Engineer: The target is the ribonuclease P protein component from Alphaproteobacteria: MSKVKKLVGRLKKRSEFINVTANGKKWVTHGFILVANAQREKSKPDLEYLPRVGFTATKKIGNSVVRNKAKRILRAISQEVLTSSNTPAWDYVIIARKTLTTSNYEDLKKDFRWAIKKLEAKIV

The starting design is an 86-residue minibinder: MTPEDKEILSEIVDDLFDSFENGNYTLSDEEDRQFLKDFFRSNENESEKQKYEAYRKAFESGSEDSALDLMLFLYAFVIDDYDFDD

Predicted starting complex, target first:
Amino acid sequence: MSKVKKLVGRLKKRSEFINVTANGKKWVTHGFILVANAQREKSKPDLEYLPRVGFTATKKIGNSVVRNKAKRILRAISQEVLTSSNTPAWDYVIIARKTLTTSNYEDLKKDFRWAIKKLEAKIV
Amino acid sequence: MTPEDKEILSEIVDDLFDSFENGNYTLSDEEDRQFLKDFFRSNENESEKQKYEAYRKAFESGSEDSALDLMLFLYAFVIDDYDFDD
Repeated sequence: MSKVKKLVGRLKKRSEFINVTANGKKWVTHGFILVANAQREKSKPDLEYLPRVGFTATKKIGNSVVRNKAKRILRAISQEVLTSSNTPAWDYVIIARKTLTTSNYEDLKKDFRWAIKKLEAKIV
Repeated sequence: MTPEDKEILSEIVDDLFDSFENGNYTLSDEEDRQFLKDFFRSNENESEKQKYEAYRKAFESGSEDSALDLMLFLYAFVIDDYDFDD
């Protein structure tokens, strides 16, 4: 029996990032902030049932090299976590914190799964 | 939004992130508070003005959740480091 993996979409427009960061519910972890919005842009009649993700980092975590490394780490953990069939099909924005690049990769994944569980309690 | 306003707002957001990471949930600089008041007062988008006022009022509670709500709302205006690698 093969595992079923969901596709994970990407937020591709500034307006999509803004909608999540301005209207979403959030959970803070040691290495990142997870923001999620269960409501999608209502102007589109075709519903997507895939989680979508966007990544960002503030200037204070470091220069562009540090920020790009942080986003790569977040992309990797999100791909592993959000492809699970149990993950809500929400729009997510993940914001790197200063501690991200010194954090244990497996701990980041555990924190991500925990954050999703906490957001489920806030949204549903 | 002018480039000057974006730069000032970006610095305020960075300061909020620093304060948040240090366990402080306040915006203590009066110049920053005055800037935000003026910026949103002149904002033509009524929905954004109303959201700012709601977040600002909640922020006065001093709680972690309220501080994060305001911080993320303001961050949405200054996001310039998207991951659009494709």

How does it sit?

Analyst: Binder helix 4 lays L68, L72 and Y75 across the target's strands, while D65 and D69 pair with target K26. In helix 1, D18 and E21 form salt bridges with target K98 and R97. The binder's tail reaches target R10, R14, F17 and F55. All structures and binding effects here, however plausible, are computed rather than measured.

Engineer: The first step is D18S/E21Q, replacing those helix 1 acids. What does it do to the interaction?

Analyst: Nothing notable is predicted, so the start remains the working design. Binder S18 grazes target K60, and Q21 rests against target R97 and K98. The two salt bridges seem dispensable here.

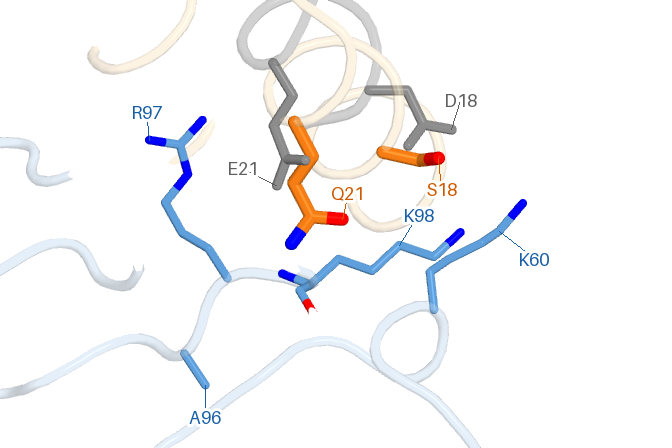
D18S/E21Q is shown with old side chains in gray, new ones in orange, and target K60, R97 and K98 in blue. These views use one predicted model apiece and draw its polar contacts as dashes; the text goes by what most predictions agree on, which may be fewer bonds.

Engineer: Binder D83 pairs with target R10 and touches F55. What does D83L do to affinity?

Analyst: It raises predicted affinity and enters the working design. L83 lies against target F17, and binder Y82 gains a backbone hydrogen bond with target A57. A hydrophobic side chain probably helps the tail settle differently, outweighing the salt bridges lost.

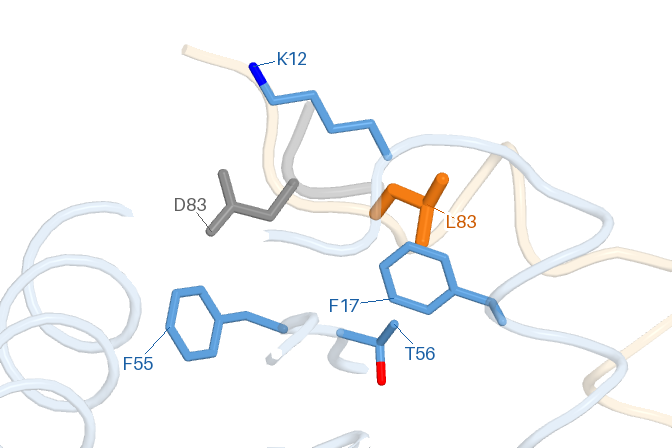
D83L is shown near target F17, F55 and T56, with the old binder laid onto the new pose.

Engineer: Binder F84 now touches target F55, T56, A57, R67 and K71. Is F84I better, worse or a tie?

Analyst: A predicted tie, so F84 stays. Isoleucine keeps most of those contacts and adds a backbone hydrogen bond with target F55, perhaps offsetting the missing ring.

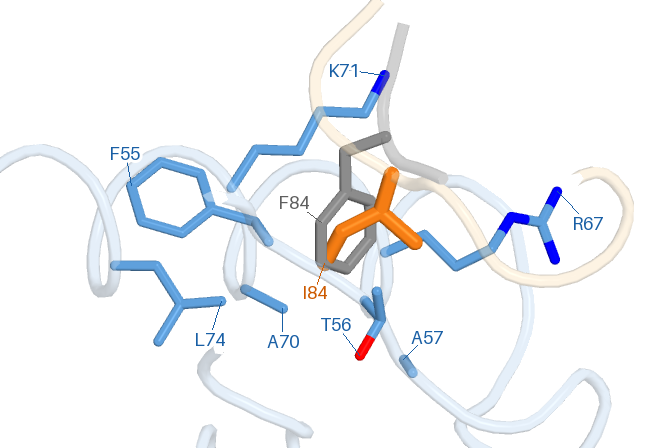
F84I is shown with target F55, T56, A57, R67 and K71.

Engineer: Binder L72 touches target K26, L83 touches target F17, and D86 pairs with target K71 and R75. Does L72S/L83D/D86Q impair binding?

Analyst: Yes, predicted binding suffers, and the set is dropped. S72 still reaches target K26, but D83 makes only glancing contact, Q86 has no stable partner, and binder Y82 loses its bond to target A57. Undoing D83L probably contributes.

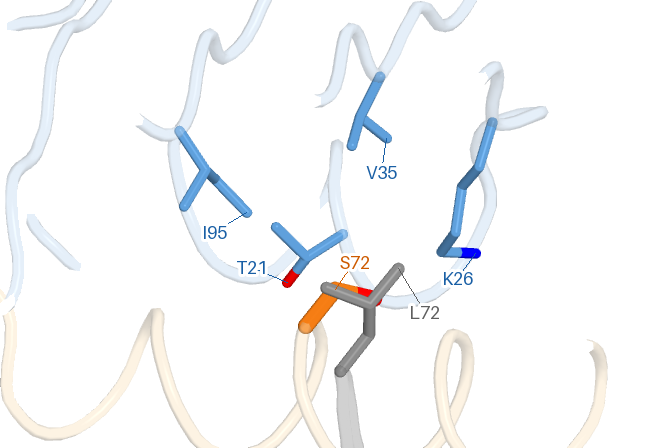
L72S is shown with target T21, K26, V35 and I95.

Engineer: Binder D80 leans on target R14. Say what D80P does to the interaction.

Analyst: It loosens the modelled interaction, so D80 stays. Proline only brushes target T56, and binder I79, D85 and D86 lose contacts. Its constrained backbone may distort the end of helix 4 and shift the tail.

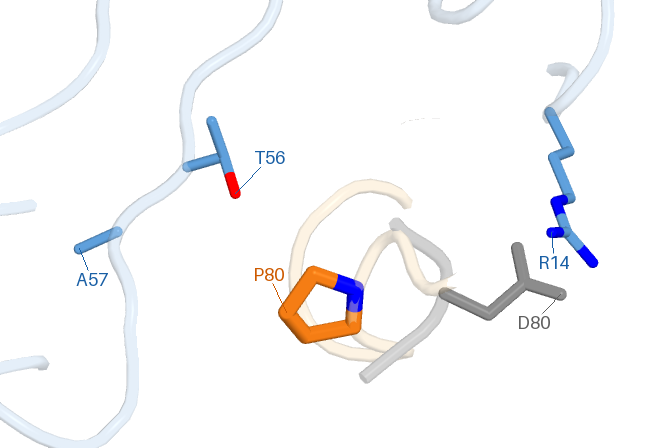
D80P is shown with target R14, T56 and A57.

Engineer: Back to binder F84, between the target's F55 to A57 stretch and its R67 and K71. What does F84V do to affinity?

Analyst: It reduces predicted affinity and is not kept. Valine makes the same backbone bond to target F55 as isoleucine, but no longer reaches target K71. It may be too short for this site.

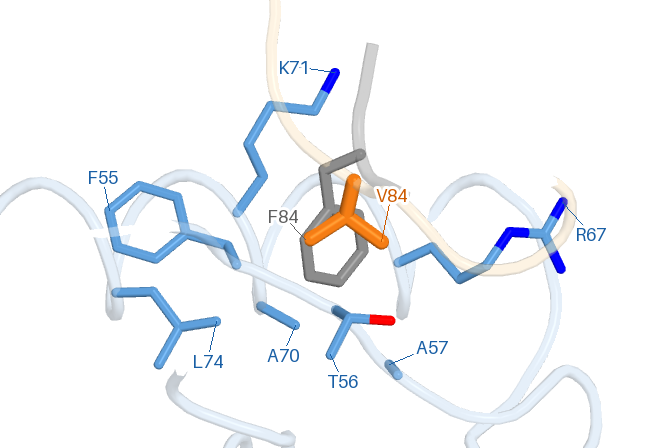
F84V is shown with target F55, T56, A57, R67 and K71.

Engineer: Binder M71 has no lasting target contact, and L72 rests on target K26. How would you tag M71F/L72S: better, worse or tie?

Analyst: Far worse in the predictions, so neither is kept. F71 meets target I95, and S72 still touches target K26. The contacts don't explain so large a drop, though serine offers less hydrophobic surface and favors helices less than leucine.

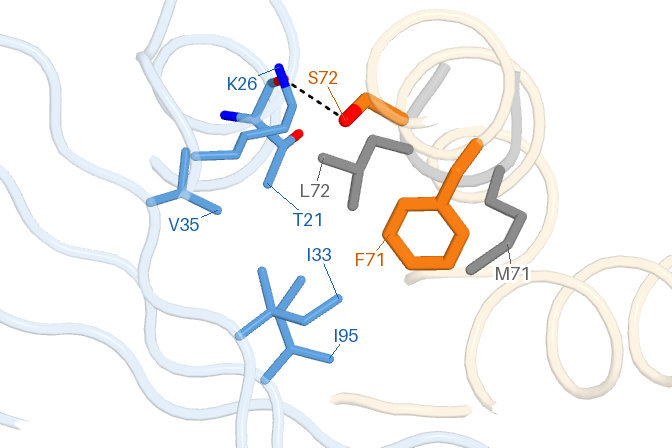
M71F/L72S is shown with target K26, I33, V35 and I95.

Engineer: Binder F17 touches target T58. A76 contacts target I18 and R14, and F77 grazes that arginine. Does F17Y/A76Q/F77H impair binding?

Analyst: Yes, binding is expected to weaken, and the working design stands. Y17 adds a hydrogen bond to the backbone of target A96, but Q76 and H77 only skim the target. Glutamine may be too bulky against the target helix, although its effect isn't isolated.

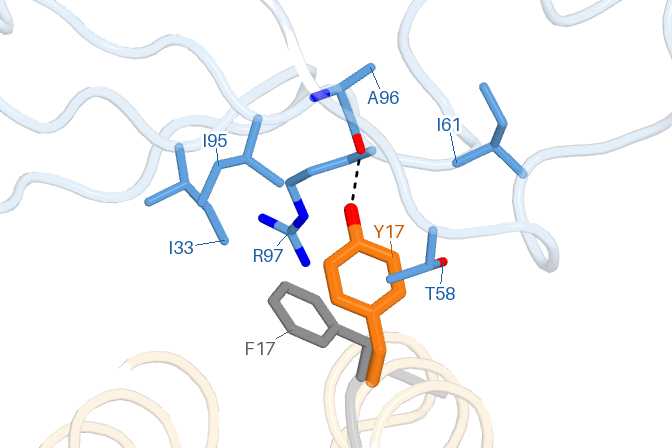
F17Y is shown with target T58, I95, A96 and R97.

Engineer: What does L72S/D86Q do to the interaction? It replaces the leucine on target K26 and the acid paired with target K71 and R75.

Analyst: It greatly loosens the predicted interaction and is discarded. S72 stays against target K26, while Q86 loses both salt bridges. Lost charge pairing and lost leucine bulk could both matter. The contacts leave unclear why the drop is milder when L83D is also present.

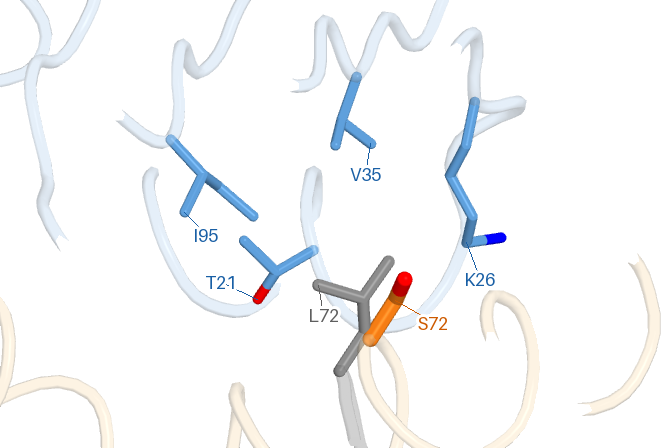
L72S is shown beside target T21, K26, V35 and I95.

Engineer: Binder D81 grazes target K59, and F84 lies between target F55 and K71. What does D81Q/F84E do to affinity?

Analyst: It lowers predicted affinity and is dropped. Neither new residue holds a contact, and binder Y82 loses its bond to target A57. Glutamate probably suits this packing site poorly, though D81Q may also contribute.

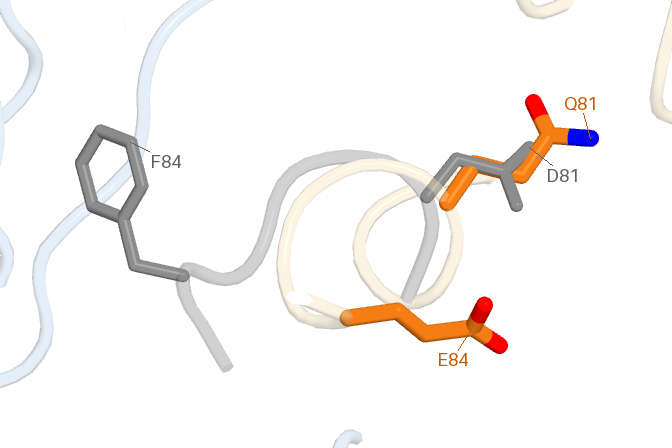
D81Q/F84E is shown with the old binder laid onto the new pose and no target residue near enough to draw.

Engineer: Binder F17 sits on target T58, while Y82 bonds to the backbone of target A57 and lies along A57 to K59. Is F17Y/Y82D better, worse or a tie?

Analyst: Far worse by prediction, so both mutations are left out. Y17 keeps its contact, but D82 makes none that lasts, and binder L83 leaves target F17. That suggests the Y82 ring anchors the tail, though F17Y may share the blame.

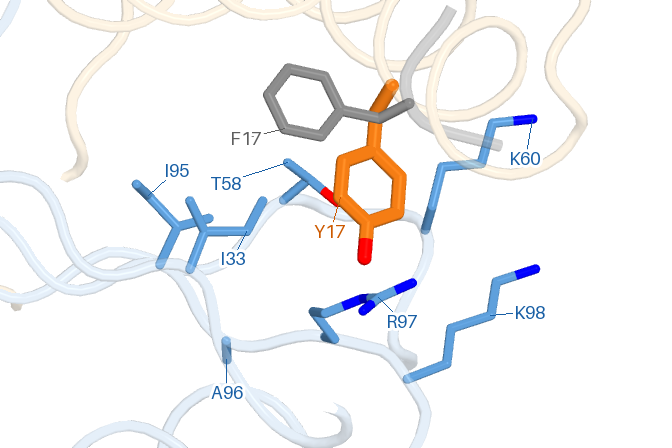
F17Y is shown with target T58, K60, I95 and R97.

Engineer: Binder F17 touches target T58, and L72 touches target K26. Does F17Y/L72F impair binding?

Analyst: Yes, severely in the model, so it is rejected. Y17 keeps its contact, and F72 additionally reaches target I33, V35 and I95. More contact need not mean a better fit: the ring may crowd the strands, or the tyrosine hydroxyl may be costly to bury.

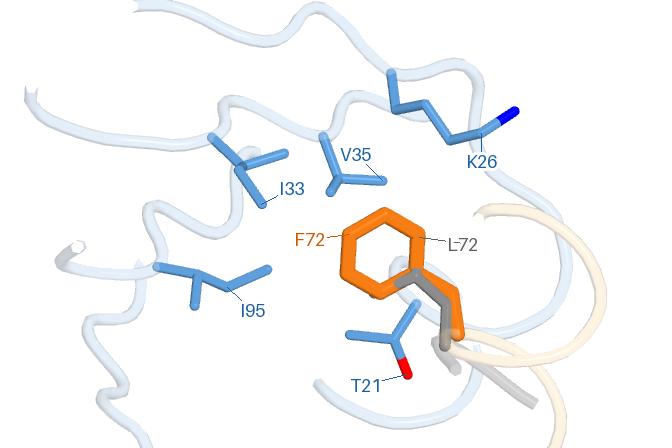
L72F is shown with target K26, I33, V35 and I95.

Engineer: Binder L68 rests on target K26 and I33. Say what L68Q does to the interaction.

Analyst: The predicted interaction holds, and L68 stays. Glutamine keeps the contact with target K26, and binder D65 regains its salt bridge there. This position appears tolerant.

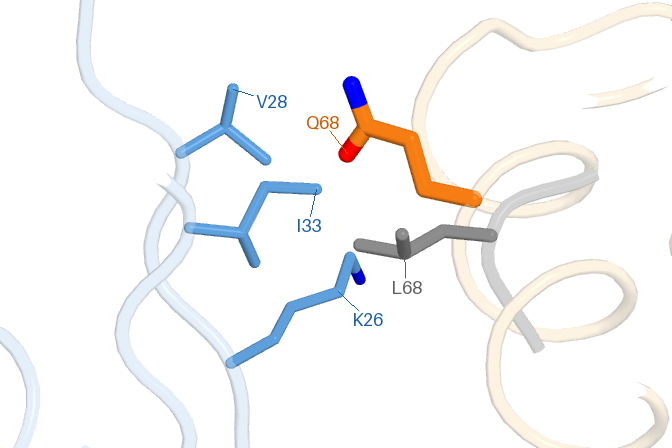
L68Q is shown with target K26, V28 and I33.

Engineer: Binder D18 pairs with target K98, and L68 and F84 sit as before. What does D18E/L68V/F84I do to affinity?

Analyst: It raises predicted affinity, and all three join the working design. E18 pairs with target K60, V68 touches target K26 and V28, and I84 bonds to the backbone of target F55. F84I alone ties, so the gain probably needs at least one of the other mutations.

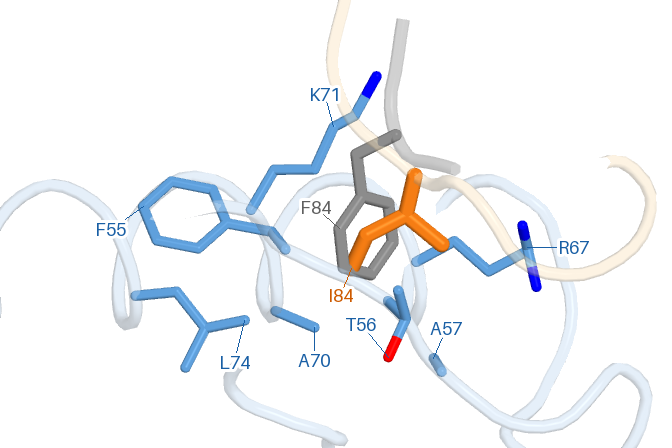
F84I is shown beside target F55, T56, A57 and K71.

Engineer: Binder D14 pairs with target K59, and A76 touches target I18 and A22. Is D14E/A76S better, worse or a tie?

Analyst: Better by prediction, and both are carried forward. E14 runs along target T58 to K60 and hydrogen-bonds to the K59 backbone. S76 adds target T21, while binder E18 switches to target K98. Longer reach at 14 and a still-small residue at 76 may each help.

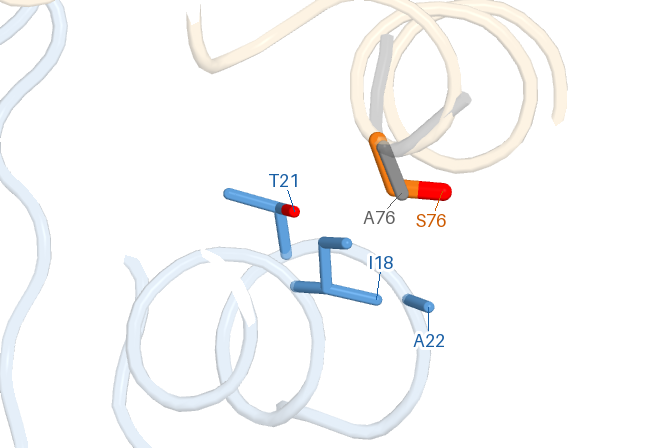
A76S is shown with target I18, T21 and A22.

Engineer: Binder D65 and D69 pair with target K26, and Y82 covers target A57 to K59. Does D65Q/D69Q/Y82L impair binding?

Analyst: Yes, predicted binding is much weaker, so none is kept. The glutamines only brush target K26. L82 retains the backbone bond to target A57 but not the ring's packing. Either loss could matter.

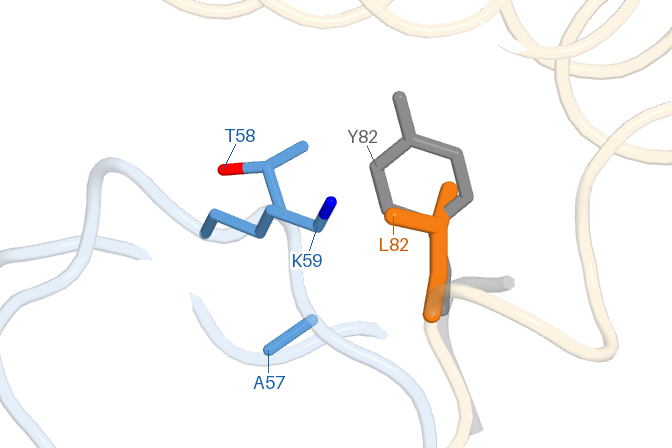
Y82L is shown with target A57, T58 and K59.

Engineer: Binder E14 and Y82 both lie on target T58 and K59, while N24 has no stable contact. What does E14D/N24K/Y82M do to the interaction?

Analyst: It loosens the modelled interaction and is dropped. D14 keeps its hydrogen bond but loses target T58, M82 keeps its backbone bond but loses target K59, and K24 stays free. Thinner coverage of this target loop is a plausible cause.

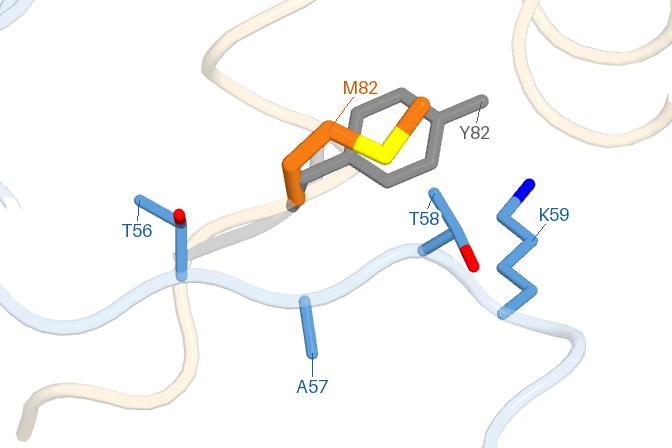
Y82M is shown with target T56, A57, T58 and K59.

Engineer: Which design is best overall?

Analyst: The one carrying D14E/D18E/L68V/A76S/D83L/F84I, predicted to bind far better than the start, with a confidently modelled interface: MTPEDKEILSEIVEDLFESFENGNYTLSDEEDRQFLKDFFRSNENESEKQKYEAYRKAFESGSEDSAVDLMLFLYSFVIDDYLIDD

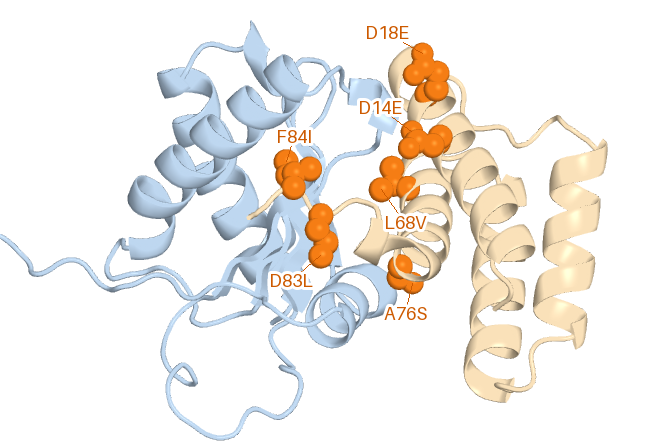
The whole complex is shown with the target in pale blue, the binder in pale orange, and side chains changed from the start as orange spheres.

Engineer: What does this target want from a binder?

Analyst: The predictions favor a tail with hydrophobic side chains and backbone hydrogen bonds to the target: Y82 along target A57 to K59, L83 on target F17, and isoleucine or phenylalanine at 84 beside target F55. Only D83L shows a gain on its own.

On the binder's helices, they favor F17, L72 and Y75 against the target's strands and adjoining loop, a small residue at 76, and glutamates at 14 and 18 near target K59, K60 and K98. Position 68 is more forgiving. Acids at binder 65, 69 and 86 complement target K26 and K71.

They disfavor proline at 80 and valine at 84. Variants with tyrosine at 17, serine or phenylalanine at 72, glutamate at 84, or a replacement for Y82 also fare worse, though always alongside other mutations. Even on this basic surface, acids appear to be poor substitutes for hydrophobic packing in the tail.